The target is an NYN domain-containing protein from an Elusimicrobiota bacterium, possibly a single domain of it.

Target sequence: MNKRLSSKATQYLLDASNFARRFPGGHGFSADLAEAEFLGWIEDLTGLPAFASSGFRVYFDGPFRELRLRGHHAAWCPRNRDQVSVTFNEGRTADEALLETGEFLLSCGVRALLVTSDRGLQSAAGVRGIGWLSCEDFYKLCRAELRRESR

Starting minibinder: MKKYKLEYKGVELELELEGHSFDVAINPRFTNDSEEAFQAFIEEMKKLYKKIAELREDKGLSFEEKVKKADEIVNEALKELEEKLKEILK

Computed backbone of the complex, before any changes:
């Protein structure tokens, strides 16, 4: 059985602080550098046909902060500005923002998937009818799409 | 959701204000290499996010009042950023 991401237009709600620490490209880095590496990787996804009608809403815990790789602005310059948005959640948790947005998108008839490996957040999403994927599953599926494009 | 745009000499910024949550999503694009312009962007965004966080916690304001004030905060931040960019990037 071959698992693939849906071709349907989807808003991916990314629990970025959770994902960045689990992101293989960020292991061994400080939190800020891991977050920057993760955002750069999300930028790489924007060119894939699997995501042509989809978007990435990236939610970080805590105050606004500079995210860049080795002194470059690369993490802030996605090729398709309509596909990636970044939010910082000063004064509250990313969990609250993710759940509020997920419920809002569902109320508007928009397909949304919450990406997190936090079991509490997965449970909270489930109670609200918000679909979710673990960070590990999402990463694996995205890597498969990237490999298909490089072939 | 309300969208805001700023474009000046290789700095392009799109902001989205979520009316239901007051989240500010940003999507910047820099096609110049000016470190000063980038630092001005960072400074103004830090101020913007702090003002929005304070607004969200203000229990003395109705939801509708917060929506109006959030719009004012975003517009002011973009105006100040543009003024700085005009000085930096002449």
């Amino acid at each position: 059985m071959n698992k693939r991401l849906s071709s349907k237009a989807t808003q991916y709600l990314l629990d970025a602080s959770n994902f960045a620490r689990r992101f293989p490209g960020g292991h061994g880095f400080s939190a800020d550098l891991a977050e920057a590496e993760f955002l750069g990787w999300i930028e790489d996804l924007t060119g894939l046909p699997a995501f042509a009608s989809s978007g990435f809403r990236v939610y970080f815990d805590g105050p606004f902060r500079e995210l860049r790789l080795r002194g470059h602005h690369a993490a802030w310059c996605p090729r398709n500005r309509d596909q990636v948005s970044v939010t910082f959640n000063e004064g509250r948790t990313a969990d609250e923002a993710l759940l509020e947005t997920g419920e809002f998108l569902l109320s508007c008839g928009v397909r949304a998937l919450l990406v997190t490996s936090d079991r509490g957040l997965q449970s909270a999403a489930g109670v609200r009818g918000i679909g979710w994927l673990s960070c590990e599953d999402f990463y694996k599926l995205c890597r498969a799409e990237l490999r298909r494009e490089s072939r | 959701m309300k969208k805001y745009k700023l474009e000046y000499k290789g700095v392009e910024l799109e902001l989205e204000l979520e009316g239901h949550s007051f989240d500010v999503a940003i999507n910047p694009r820099f096609t110049n290499d000016s470190e000063e312009a980038f630092q001005a962007f960072i400074e103004e965004m830090k101020k913007l996010y702090k003002k929005i966080a304070e607004l969200r916690e203000d229990k003395g304001l109705s939801f509708e009042e917060k929506v109006k004030k959030a719009d004012e905060i975003v517009n002011e931040a973009l105006k100040e950023l543009e003024e700085k960019l005009k000085e930096i990037l002449k």

All structures and binding effects described here are computed, not measured.

What happens when the binder receives the loop mutation S34A?

Result: Predicted binding is essentially unchanged. S34 only grazes target H73, and alanine makes no lasting contact, so the hydroxyl appears to contribute little. The starting design remains the current lead.

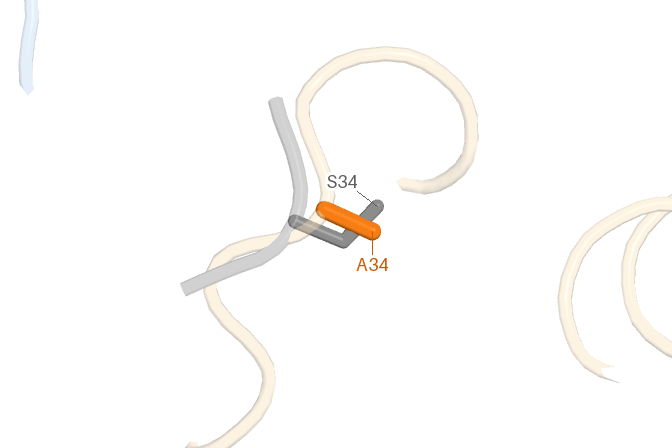
The site of S34A, with no target residue near enough to draw; close-ups show old side chains in gray, new ones in orange and target residues in blue. Each close-up shows one of several predicted models, with close polar atoms joined by dashes; some don't hold up in repeat predictions, and the text doesn't count them.

How does the binder respond to K46A/A53R/R56G, all in its first helix?

Result: The mutant is a poorer predicted binder and is set aside. In the current lead, K46 rests against target F64 and A53 against target E90, while R56 lies along target R92 and hydrogen-bonds to the backbone of E90. The mutant cannot be placed reliably on the target, so its contacts are unknown and no single mutation can be blamed.

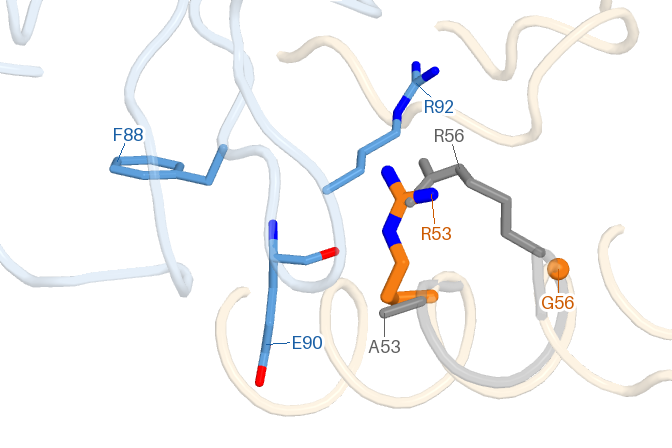
A53R and R56G with target F88, E90 and R92.

What does N27Y do in the binder's third strand?

Result: It is predicted to stabilize the complex, and this mutant becomes the current lead. N27 lies against target R81 and hydrogen-bonds to the backbone of target R81 and V84. Tyrosine gives up those bonds and packs against target D82, V84 and S85. The broad ring probably covers enough surface to repay the lost polar contacts.

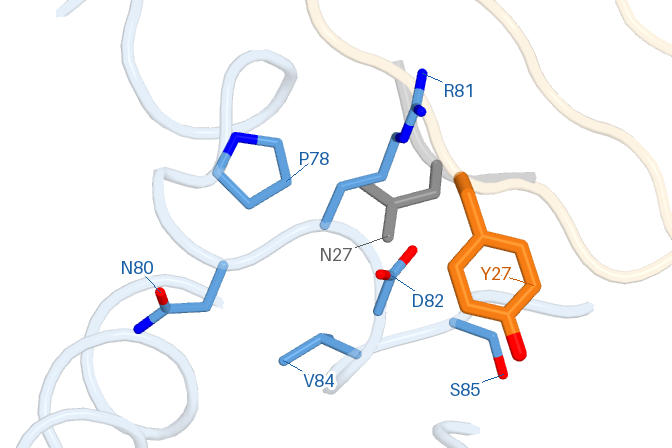
N27Y with target P78, N80, R81, D82, V84 and S85.

What about placing threonines in the same strand, with V24T/I26T?

Result: The pair is predicted to diminish binding and is not kept. V24 only brushes the target, whereas T24 forms a hydrogen bond with target T87 involving the backbone. But I26 packs against target F64 and W76 and pairs backbone to backbone with target V86, while T26 hardly reaches V86. Binder Y27 also loses target D82. The lost nonpolar packing may outweigh the new bond, though this mutant does not separate the two mutations.

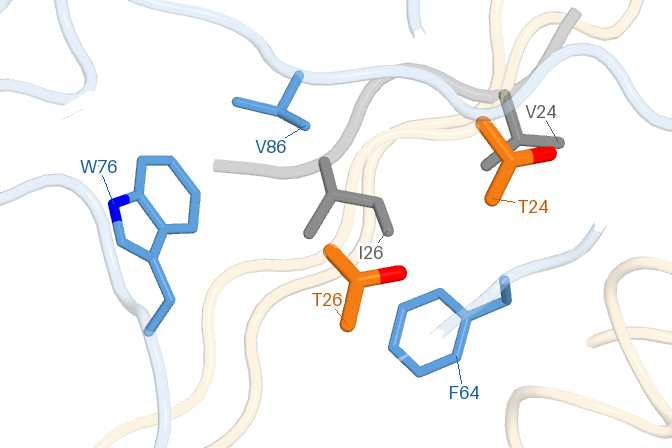
V24T and I26T with target F64, W76 and V86.

How does P28G/R56K fare, with one mutation in a loop and one in the first helix?

Result: The mutant is predicted to destabilize the complex, so the current lead stands. P28 sits against target W76, while glycine only skims target A75, W76 and C77. K56 keeps a positive charge near target R92 but loses the packing that arginine provides. Either loss could matter, and glycine may also loosen a loop that proline stiffens.

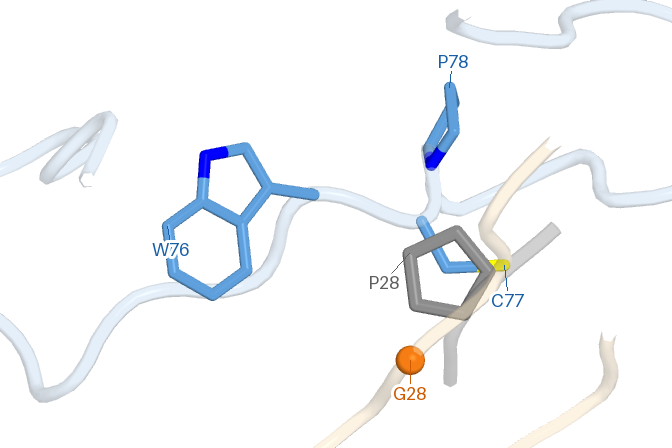
P28G with target W76, C77 and P78.

What follows from E35W in the first helix?

Result: Predicted binding falls sharply, and the mutation is dropped. E35 forms a salt bridge with target R68, although it also lies near the like-charged target E66. With tryptophan, the model finds no dependable binding arrangement. Losing the charge pair, adding a bulky ring, or both could be responsible.

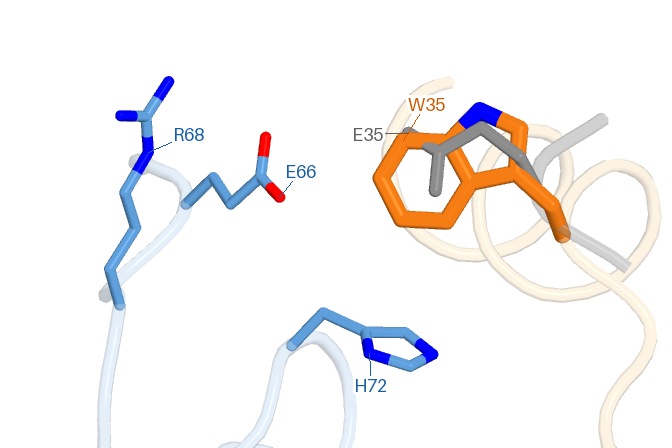
E35W with target E66, R68 and H72.

What is the effect of K3R/H20N/I42T, spread over a strand, a loop and a helix?

Result: Together they are predicted to boost binding, and all three pass into the current lead. Binder position 3 has no steady target contact with either residue. N20 gives up the packing of H20 on target F104, but binder M1 now lies there. T42 packs against target F64 and E66 just as isoleucine does, and its hydroxyl may suit a site that is part aromatic and part charged. Elsewhere, binder D23 gains packing on target A97, and binder K50 gains a salt bridge with target E90. The benefit cannot be assigned to any one mutation.

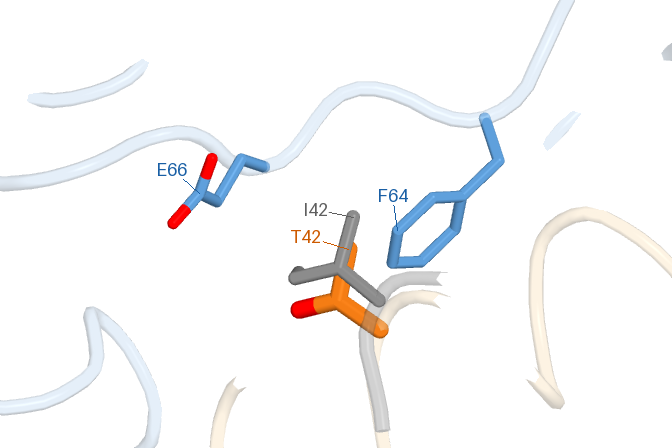
I42T with target F64 and E66.

Where does D33A/Q39N take the design?

Result: This mutant is a better predicted binder and takes over as the current lead. In the loop, D33 has no steady contact and A33 just touches target H73. In the helix, Q39 only grazes target R68, while the shorter N39 hydrogen-bonds to it. Binder S21 gains a backbone hydrogen bond to target E100 and binder K46 a salt bridge with target E66, although binder K50 loses its bridge and binder F38 leaves E66. The new polar contacts plausibly explain the gain, but the credit belongs to the pair.

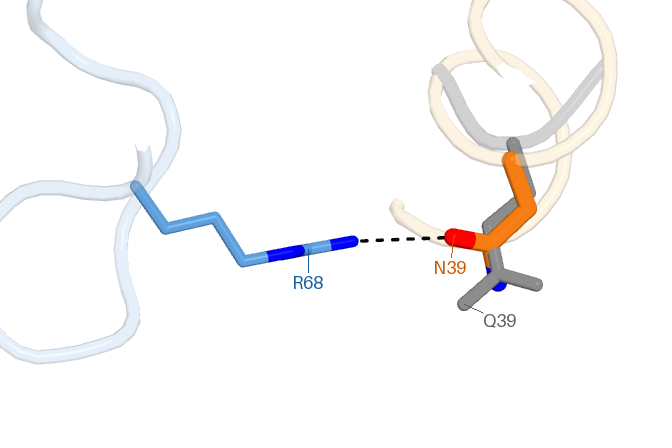
Q39N with target R68.

What does I26T do on its own?

Result: It is predicted to destabilize the complex severely and is rejected. The mutant has no trustworthy placement on the target. Isoleucine here joins packing on target F64 and W76 to backbone pairing with target V86. Threonine is similarly branched but smaller and polar, so it probably fits poorly against those aromatic rings.

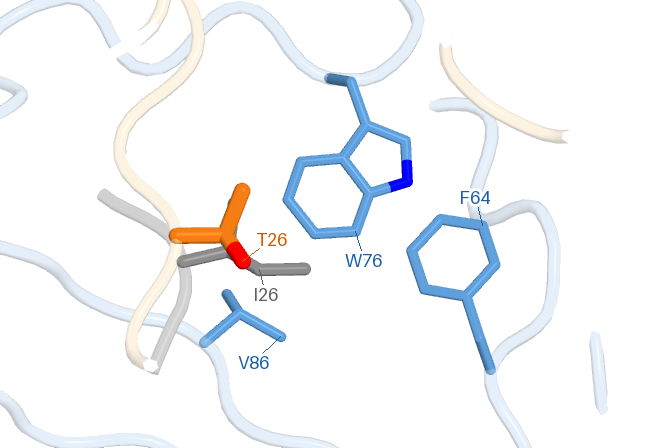
I26T with target F64, W76 and V86.

How about N20G/S21Q/R56E, which alters a loop and the first helix?

Result: The mutant is a much poorer predicted binder and goes no further. N20 merely brushes target E100, but S21 hydrogen-bonds to it through both backbone and side chain. R56 packs against target R92 despite their shared charge. Glutamate might seem a natural partner for R92, yet the mutant yields no reliable complex. With three simultaneous changes, the charge reversal cannot be judged separately.

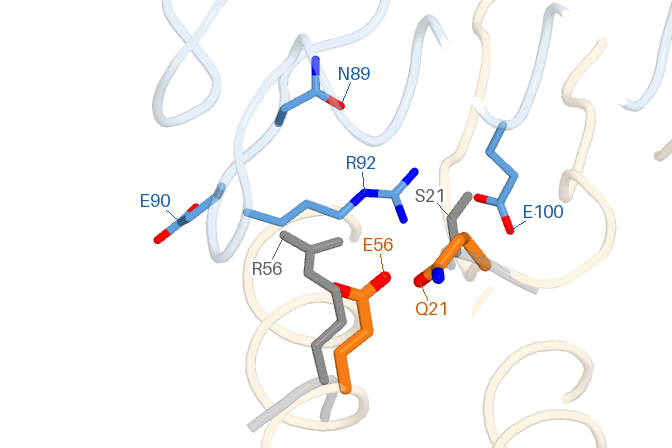
S21Q and R56E with target N89, E90, R92 and E100.

What comes of F22N/A25I/I26T, all along the third strand?

Result: These mutations are predicted to diminish binding greatly, and none is retained. Binder position 22 makes no steady contact before or after. I25 packs on target S85, which alanine only skims. T26 keeps target W76 and the backbone pairing with target V86, but loses target F64. Binder S21 also loses its hydrogen bonds to target E100. I26T is a likely contributor, given its effect alone.

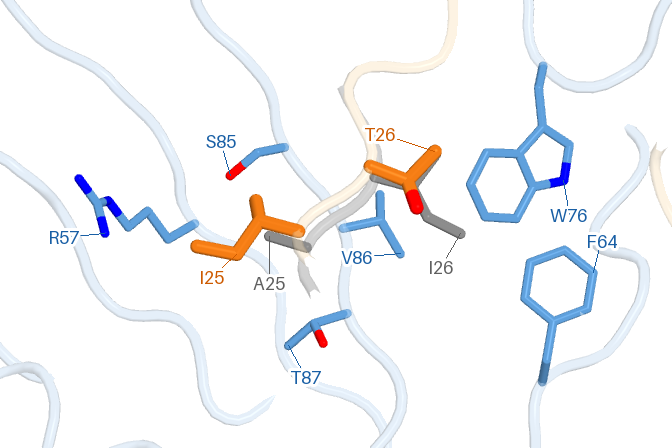
A25I and I26T with target R57, F64, W76, S85, V86 and T87.

What if the first helix carries the smaller side chains of E35S/F38L?

Result: A large loss of binding is predicted, and the current lead stays. S35 has no lasting contact in place of the salt bridge from E35 to target R68. F38 packs against target R68, H73 and W76, whereas leucine only grazes target E66, H73 and W76. The bonds from binder S21 to target E100 disappear too. This patch seems to favor an acid and a flat ring, though their separate contributions are unresolved.

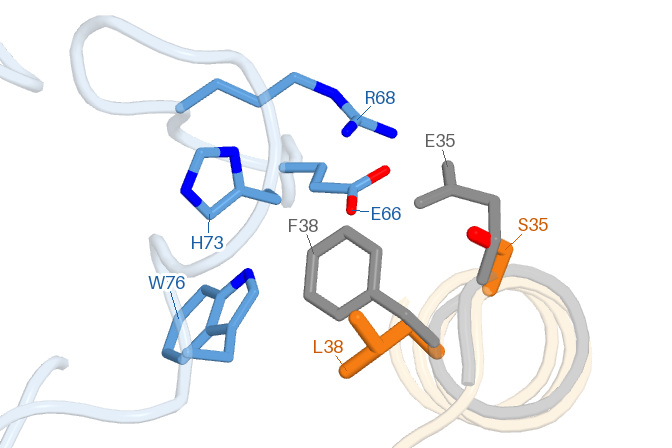
E35S and F38L with target E66, R68, H73 and W76.

Does the added hydroxyl of F41Y, in the same helix, make a difference?

Result: The mutation is predicted to destabilize the complex markedly and is discarded. F41 packs on target W76, while tyrosine lies against target F64 instead. Binder I26 and F38 both lose W76 as well. The hydroxyl may be hard to accommodate in this nonpolar cluster, disturbing its neighbors.

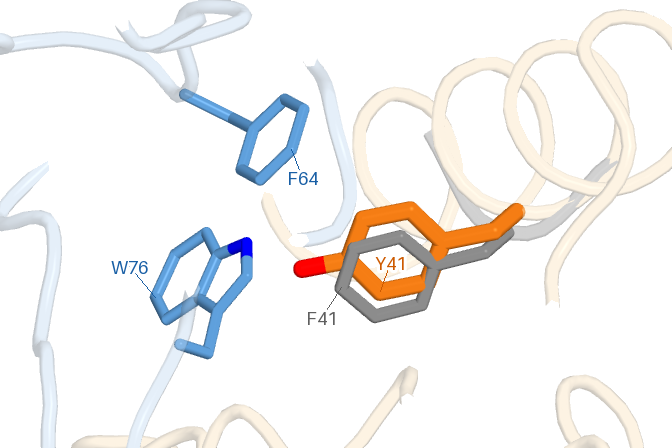
F41Y with target F64 and W76.

What about lengthening an acidic loop side chain with D58E?

Result: This is a poorer predicted binder, and D58 is kept. Neither residue contacts the target steadily. Elsewhere, binder S21 loses its backbone bond to target E100, binder K46 loses its salt bridge with target E66, and binder R29 comes near the like-charged target R81. The contacts do not reveal how the mutation produces these shifts.

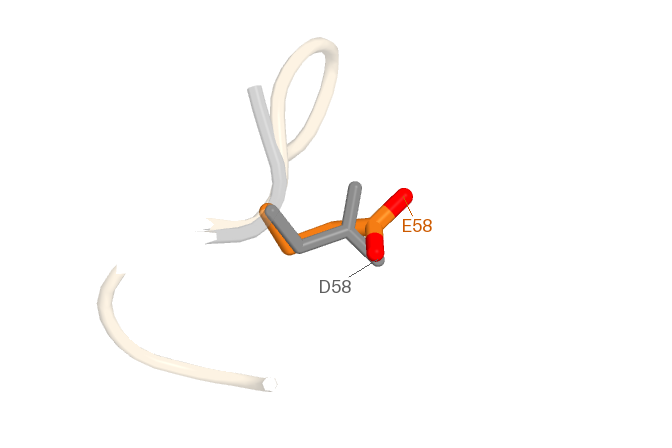
The site of D58E, with no target residue near enough to draw.

How does the third strand take D23L/I26T?

Result: The combination is predicted to diminish binding steeply and is not adopted. D23 forms a salt bridge with target R92 and packs on target A97, whereas leucine barely reaches target T87. T26 loses the aromatic packing and backbone pairing of I26, only brushing target V84. Binder S21 and N39 also lose their hydrogen bonds. Because I26T is already costly alone, the share due to D23L is uncertain.

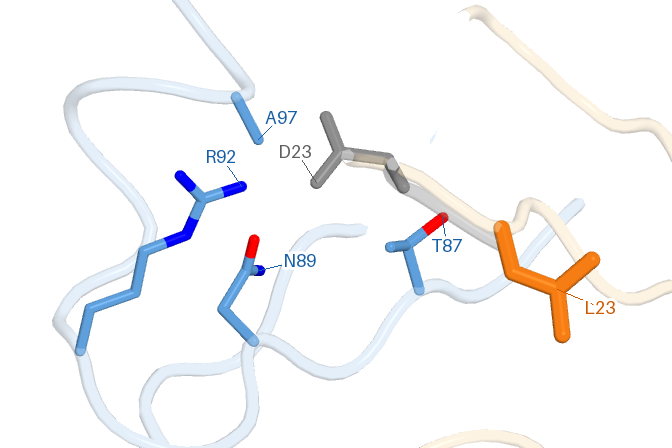
D23L with target T87, N89, R92 and A97.

The best design overall carries K3R/H20N/N27Y/D33A/Q39N/I42T. It is a far better predicted binder than the starting design, and its interface is modelled with confidence.

Final minibinder: MKRYKLEYKGVELELELEGNSFDVAIYPRFTNASEEAFNAFTEEMKKLYKKIAELREDKGLSFEEKVKKADEIVNEALKELEEKLKEILK

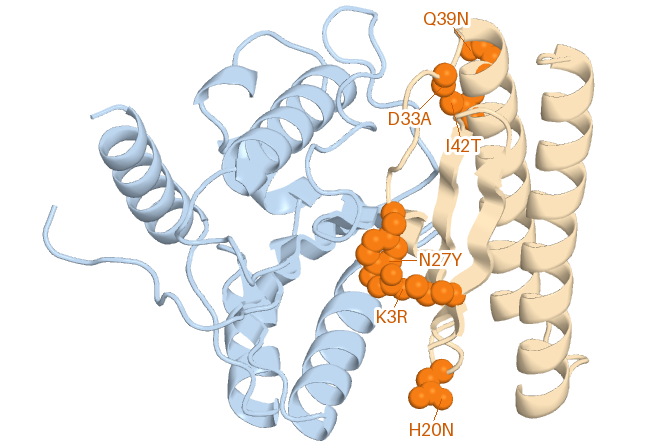
The whole final complex, with the target in pale blue, the binder in pale orange and the side chains that differ from the start as orange spheres.

What, then, does this target want from a binder? The predictions favor nonpolar cover for target F64 and W76. Binder I26 touches both while pairing with the backbone of target V86. Binder P28, F38 and F41 surround W76, and binder T42, M45, K46 and Y49 lie against F64. Single mutations support isoleucine over threonine at binder position 26, phenylalanine over tyrosine at 41, and tyrosine over asparagine at 27, where the ring covers target D82, V84 and S85.

Around this core, the models favor complementary polar side chains. Binder E35 and N39 engage target R68, binder T42 and K46 engage target E66, binder S21 bonds to target E100, and binder D23 pairs with target R92, which binder R56 also packs against. Of these, only position 35 is tested alone, so the rest are less certain.

The predictions argue against adding hydroxyls at binder positions 26 and 41, against tryptophan at 35 and, more tentatively, against shrinking P28 or F38. They also caution against assuming that a residue away from the target, such as binder D58, can be changed freely.